# Antibody Fv variants against the exodeoxyribonuclease 7 small subunit

The target is the exodeoxyribonuclease 7 small subunit from Alphaproteobacteria: MDTPIEELTFEAALKELEGIVSRLESGDAPLDQAIALYERGDKLRRRCDDRLTAAQARIEAIRTDSEGRAVGTQPFAAG

The starting Fv, with heavy (H:) and light (L:) chains each numbered sequentially: VH: QVQLVQSGAEVKKPGASVKVSCKGSGYGFFVYDMHWVRQAPGQRLEWIGEIGPFYGETKYNQKFKGRVTLTVDISASTAYMELSSLRSEDTAVYYCARMRVLSLRSEPFDIWGQGTLVTVSS VL: DVVMTQSPLSLPVTPGEPASISCRSSQSLLRGGLGNYLNWYLQKPGQSPQLLIYGASNRFSGVPDRFSGSGSGTDFTLKISRVEAEDVGVYYCMQTTQTPPTFGQGTKVEIK

Here is the predicted structure of the unmutated complex.
């Protein structure tokens, strides 16, 4: 199940990340598979972090503008 | 039982180096990053850096300006912190503490080592 | 760096009475649907810190229910509903939203 990370919704990426952590904790994966899981997990974690950071910045921009005047907003891509 | 056991207290002179070990047991060592935190007498806790278990990737507190080197030996389930060019201000208790890898929802520093007193005096 | 500010820095208490410790961060610690990345630790005399509360309000396993955490964004509180003698020590808040993780100054709780 190696769906390209950029195609995942935030919830799907987070769910896959949590599944990867669980598999690594079980200790059952052979070394090469464990390395691949860690690498994909790190990419998923970074993408989730980036999406959260962007959402927080957008929320703060909307709040600041609502104190002055309304500014049009655009929906986030996914997440 | 899950535990982190650190090496014993060290007395050093200014300009020397110290290497503190932290051995994990009772858990999957490579599913946790190792963090290092120190506490000088009467001071707040100060983060030194972290090291990941797979690639040994590190992040360091800029305040140490390249004086810290973190390493890990996965086969020995042991992490190491080396601090060089010691000054009297480096006198502190040094702790290791774990943080689960990859998790965005974690219990940060749920287990700490017992601490290693490093005393730097002339 | 995110600055963490605790108050009070010293908190003498009578056993059996409630205690409350405030922690304020210089930036929001809220991470969307993942909650607040604010944690509380107790360092008893001569010991390593121990985790009490994570995610602002979640008690760590084995922590008595007299400890509770609350707050969001930049303002957080740790409460002890009935202080016991074994609760003495220094309490720290710590944020994990950004590297470096940073701690408050500590609140020394002691029996008066």

All structures and binding effects described here are predicted by computer rather than measured in a laboratory.

1. What does H:Tyr55 to Trp, in CDR-H2, do? Predicted binding is about the same, so the starting design remains the parent. Tyrosine lies against target Tyr38 and Glu39 and hydrogen-bonds to the glutamate. Tryptophan gives up that bond but also reaches target Ile35, which may be an even trade.

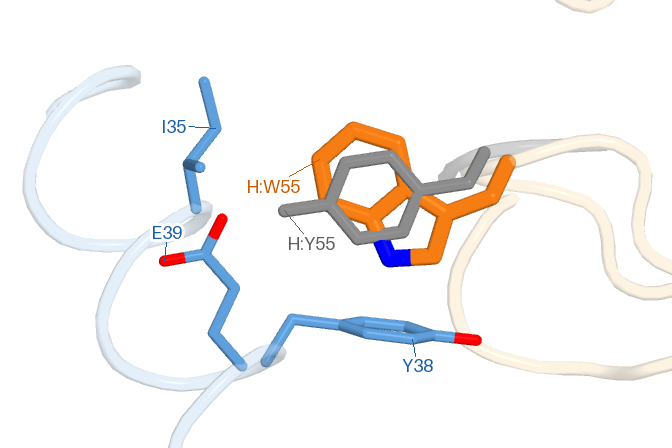
H:Tyr55 to Trp, with the old side chain gray, the new one orange, and target Ile35, Tyr38 and Glu39 blue. Here and below, any dashes link polar atoms that lie close in one sampled model; only those that persist from model to model count as bonds in the text.

2. How does H:Tyr55 to Phe compare? The modelled interface holds level, and the parent stays. Phenylalanine touches the same target residues as tryptophan and has no hydroxyl to offer Glu39. The hydrogen bond from H:Glu57 to target Tyr38 and the salt bridge from H:Arg105 to target Glu18 also disappear, suggesting that these polar links are dispensable.

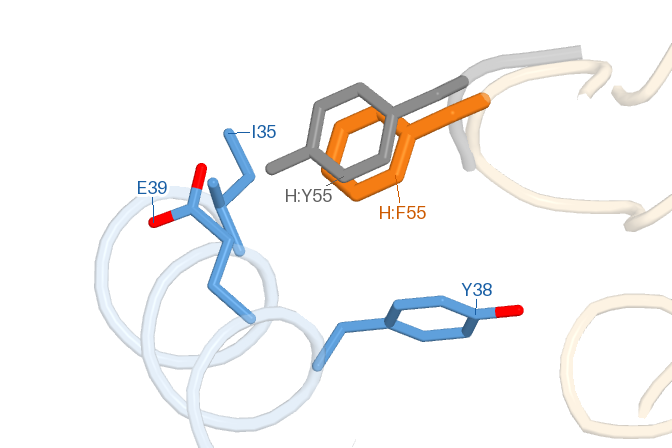
H:Tyr55 to Phe beside target Ile35, Tyr38 and Glu39.

3. What follows from H:Val101 to Pro, in CDR-H3? This substitution is predicted to improve binding and is carried forward. Valine rests on target Tyr38, whereas proline meets Glu25. H:Val31 switches from target Glu25 to Tyr38, H:Phe30 gains target Leu31 and H:Phe54 gains target Glu39, while H:Tyr55 and H:Glu57 lose their hydrogen bonds. Proline restricts the backbone and may settle the loops into better packing.

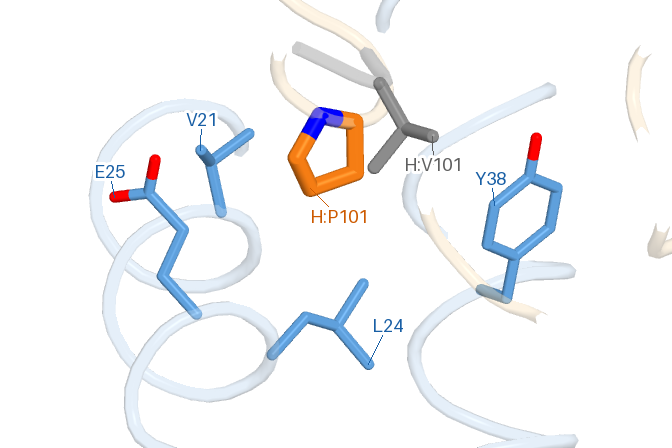
H:Val101 to Pro among target Val21, Leu24, Glu25 and Tyr38.

4. What about H:Tyr32 to Arg, in CDR-H1? The modelled interface deteriorates, so tyrosine stays. Both side chains only graze target Glu25, and arginine forms no salt bridge with it. The contacts do not explain the loss.

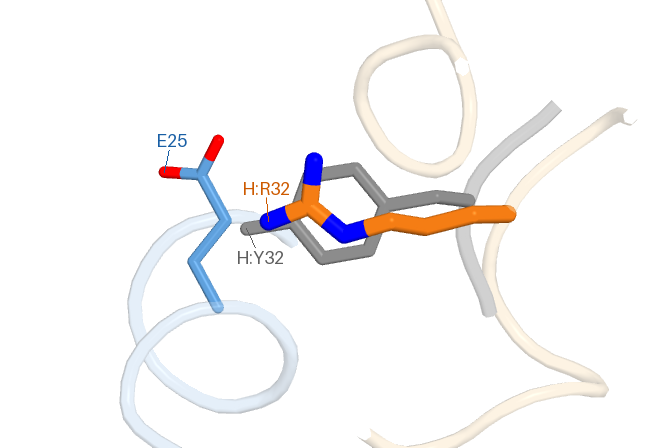
H:Tyr32 to Arg near target Glu25.

5. How does H:Leu104 to Tyr, in CDR-H3, fare? It is predicted to impair binding, and the parent keeps leucine. Leucine sits against target Leu17, Arg45, Cys48 and Asp49. Tyrosine adds target Leu14 and Leu52, with hydrogen bonds to Asp49 and the backbone of Arg45. Elsewhere, however, H:Glu57 loses a salt bridge to target Arg46, H:Tyr55 leaves target Asp42, and H:Glu107 approaches the like-charged target Glu25. The bulkier ring may gain local contacts at the expense of the wider fit.

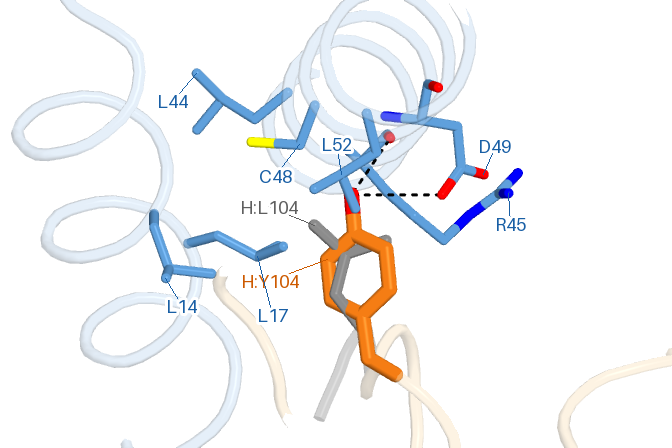
H:Leu104 to Tyr with target Leu14, Leu17, Arg45, Cys48, Asp49 and Leu52.

6. What happens with H:Arg100 to Leu, also in CDR-H3? Predicted binding hardly changes, and the parent stands. Leucine keeps arginine's contact with target Glu25 but cannot form its salt bridge. Nearby, H:Val31 and H:Pro101 lose some packing, while L:Arg31 gains a hydrogen bond to the backbone of target Asp49. The salt bridge seems to bring little net benefit.

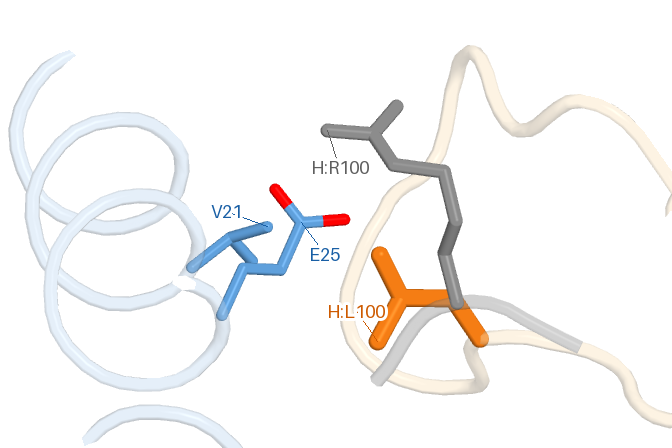
H:Arg100 to Leu beside target Val21 and Glu25.

7. What comes of pairing H:Gly28 to Ile, in CDR-H1, with L:Gly32 to Ile, in CDR-L1? The modelled interface improves, and this variant becomes the parent. H:Gly28 has no consistent contact, while H:Ile28 reaches target Gly27. L:Gly32 only brushes target Leu52 and Phe76, while L:Ile32 lies against Gln56, Ile59 and Phe76 and hydrogen-bonds to Gln56 through its own backbone. Neighbouring L:Arg31 gains hydrogen bonds to target Thr53 and the Asp49 backbone. The new side chains plausibly fill unused space at both ends of the site, though neither can be credited alone.

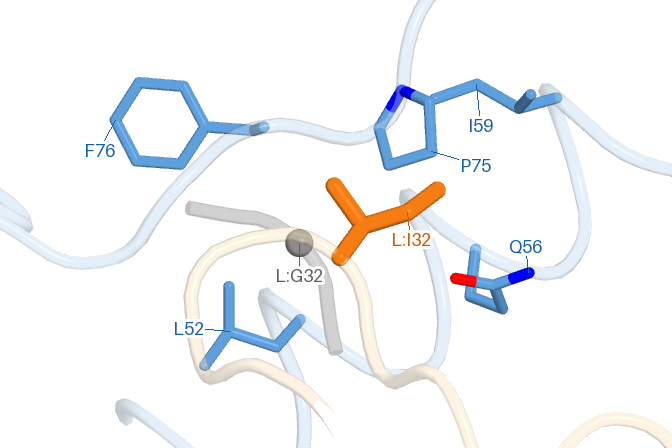
L:Gly32 to Ile with target Leu52, Gln56, Ile59 and Phe76.

8. How does L:Leu34 to Ile, in CDR-L1, turn out? The modelled interface is about as good as before, so leucine remains. Both isomers touch target Leu52, and this hydrophobic contact appears to tolerate either branching pattern.

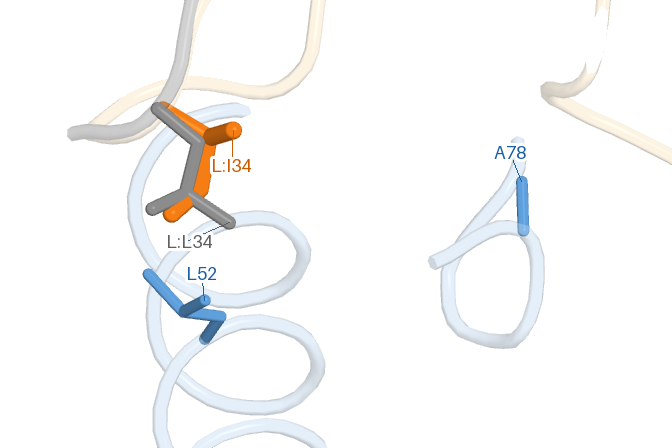
L:Leu34 to Ile near target Leu52 and Ala78.

9. What is the effect of H:Val31 to Glu, in CDR-H1? It is predicted to impair binding severely and is dropped. Valine nestles against target Leu24 and Tyr38, but the variant cannot be placed reliably on the target. Burying a carboxylate against this largely nonpolar patch is probably too costly.

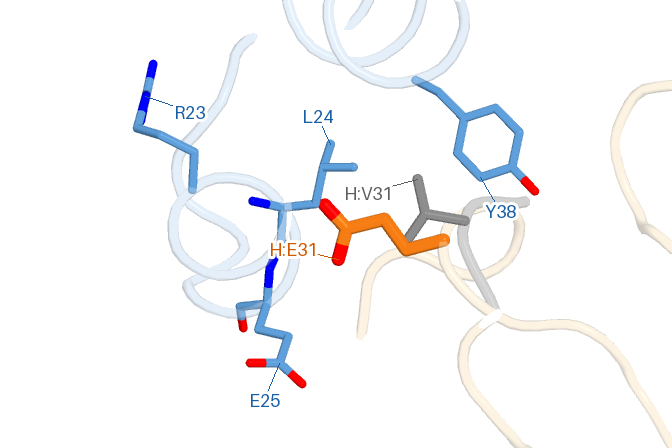
H:Val31 to Glu, laid onto the parent's pose, with target Arg23, Leu24, Glu25 and Tyr38.

10. And H:Phe54 to Arg, in CDR-H2? The modelled interface deteriorates, leaving the parent in place. Phenylalanine spans target Ile35, Tyr38 and Glu39. Arginine keeps Tyr38 and forms a salt bridge with Glu39 but loses Ile35, and H:Phe30 shifts from target Leu31 to Tyr38. The charge pair apparently cannot replace the ring's packing on this helix.

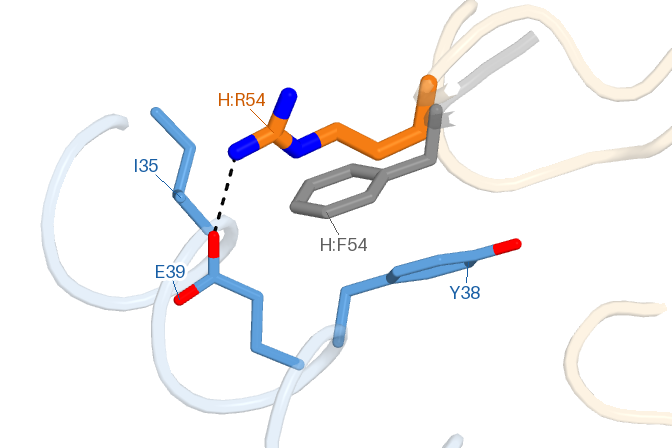
H:Phe54 to Arg beside target Ile35, Tyr38 and Glu39.

11. What does H:Arg100 to Asp do in CDR-H3? It is predicted to improve binding and joins the parent. The salt bridge with target Glu25 gives way to a close contact between like charges, which does not explain the gain. Around it, H:Tyr32 now meets target Glu25, H:Ser103 meets target Val21, and H:Phe30 moves from target Leu31 to Tyr38, while H:Val31 and H:Pro101 lose some packing. The benefit may lie in this rearrangement. Simply removing arginine seems insufficient, since leucine is neutral on an earlier parent.

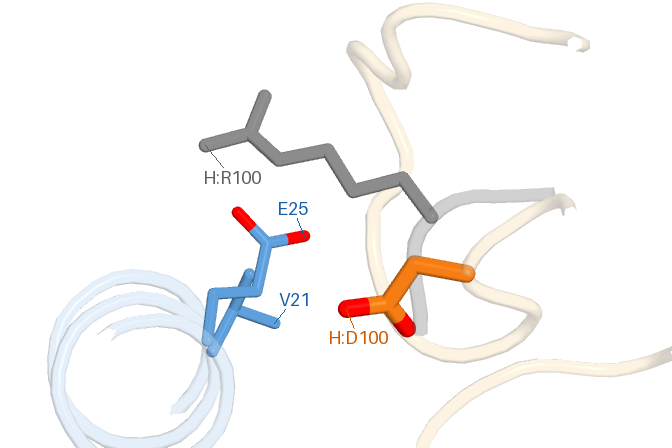
H:Arg100 to Asp beside target Val21 and Glu25.

12. How does H:Phe30 to Lys, in CDR-H1, fare? The modelled interface deteriorates sharply, and phenylalanine is retained. Its ring covers target Ala34, Ile35 and Tyr38, whereas the lysine variant yields no dependable bound structure. A flexible, charged side chain likely suits this hydrophobic surface poorly.

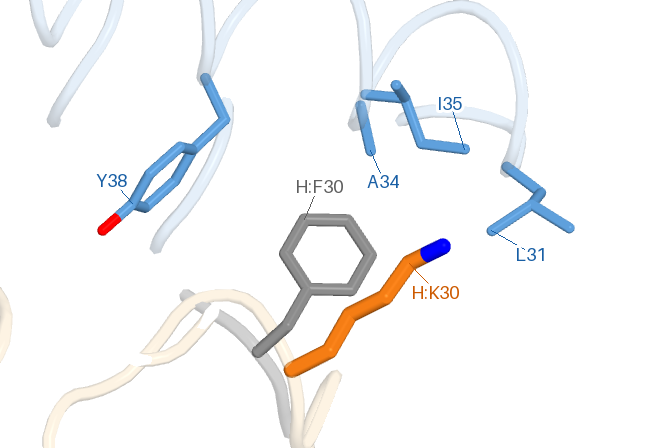
H:Phe30 to Lys, laid onto the parent's pose, with target Leu31, Ala34, Ile35 and Tyr38.

13. What if H:Tyr32 to Arg accompanies L:Ile32 to Leu? Together they are predicted to impair binding, and neither is kept. H:Tyr32 rests on target Glu25, which arginine scarcely reaches, and H:Asp100 loses its packing there too. L:Leu32 keeps target Gln56 and Ile59 and adds Ala55 and Phe76, but lacks isoleucine's backbone hydrogen bond to Gln56. Arginine alone is unfavorable in variant 4, so it may contribute here, while leucine's own effect is unknown.

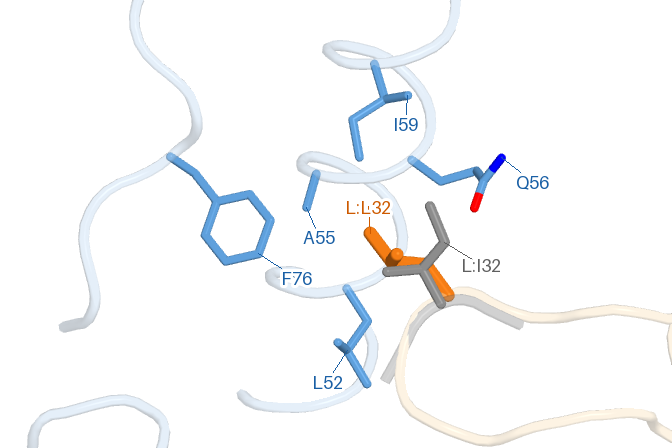
L:Ile32 to Leu with target Ala55, Gln56, Ile59 and Phe76.

14. What results from H:Val31 to Tyr together with H:Asp100 to His? The pair is predicted to impair binding greatly, so the parent is unchanged. Valine contacts target Leu24 and aspartate contacts target Glu25, but the variant's placement is too uncertain to assign new contacts. Tyrosine may crowd the space that valine occupies, although the two effects cannot be separated.

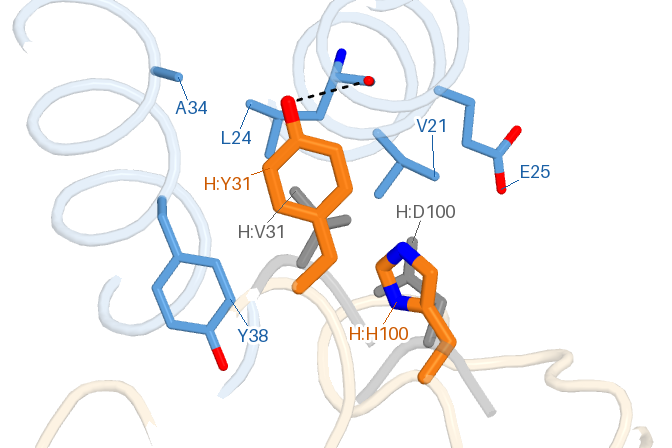
H:Val31 to Tyr and H:Asp100 to His among target Val21, Leu24, Glu25, Ala34 and Tyr38.

15. What about H:Leu102 to Glu, in CDR-H3? The modelled interface deteriorates badly, and leucine stays. Leucine fits against target Tyr38, Gly41 and Asp42, while glutamate gives no trustworthy complex. Its charge would probably be partly buried and repelled by Asp42.

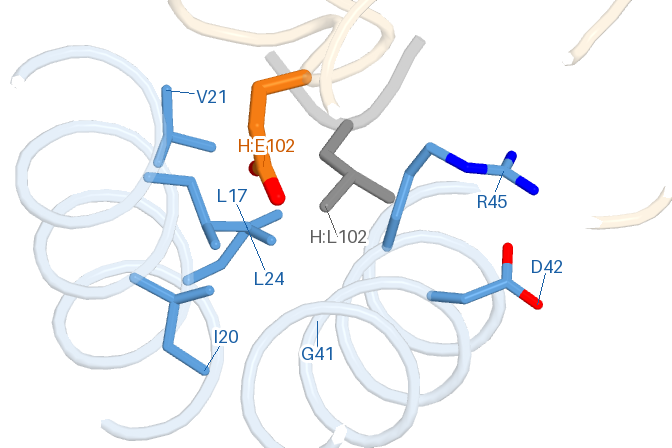
H:Leu102 to Glu, laid onto the parent's pose, with target Leu17, Val21, Leu24, Gly41, Asp42 and Arg45.

The best design overall is variant 11, which carries H:Gly28 to Ile, H:Arg100 to Asp, H:Val101 to Pro and L:Gly32 to Ile. Its interface is modelled with confidence, and it is predicted to bind far better than the start.

Its sequence is: VH: QVQLVQSGAEVKKPGASVKVSCKGSGYIFFVYDMHWVRQAPGQRLEWIGEIGPFYGETKYNQKFKGRVTLTVDISASTAYMELSSLRSEDTAVYYCARMDPLSLRSEPFDIWGQGTLVTVSS VL: DVVMTQSPLSLPVTPGEPASISCRSSQSLLRIGLGNYLNWYLQKPGQSPQLLIYGASNRFSGVPDRFSGSGSGTDFTLKISRVEAEDVGVYYCMQTTQTPPTFGQGTKVEIK

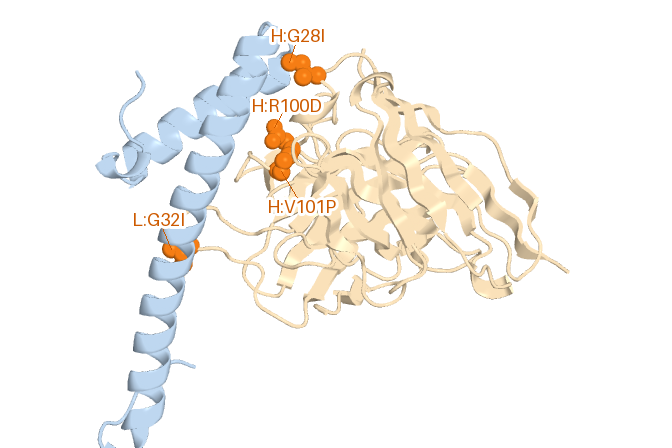
The whole final complex, with the target pale blue, the binder pale orange and the side chains that differ from the start as orange spheres.

Against this target, the predictions favor hydrophobic packing along the helices. That means aromatic rings at H:Phe30 and H:Phe54 for target Ile35 and Tyr38, compact H:Val31 for target Leu24, H:Leu102 over target Gly41, and H:Leu104 for target Leu17. They also favor H:Pro101 and H:Asp100 in CDR-H3, and the pair H:Ile28 and L:Ile32 at the edges. L:Arg31 supplies polar contacts to target Asp49 and Thr53, though no variant tests it. On the parents tried, H:55 accepts tyrosine, phenylalanine or tryptophan, and L:34 accepts leucine or isoleucine.

The predictions disfavor the charged replacements tried at H:30, H:31, H:32, H:54 and H:102, tyrosine at H:104, and H:Tyr31 combined with H:His100. In these models, an added salt bridge or hydrogen bond is a poor reason to give up a nonpolar side chain that already fits.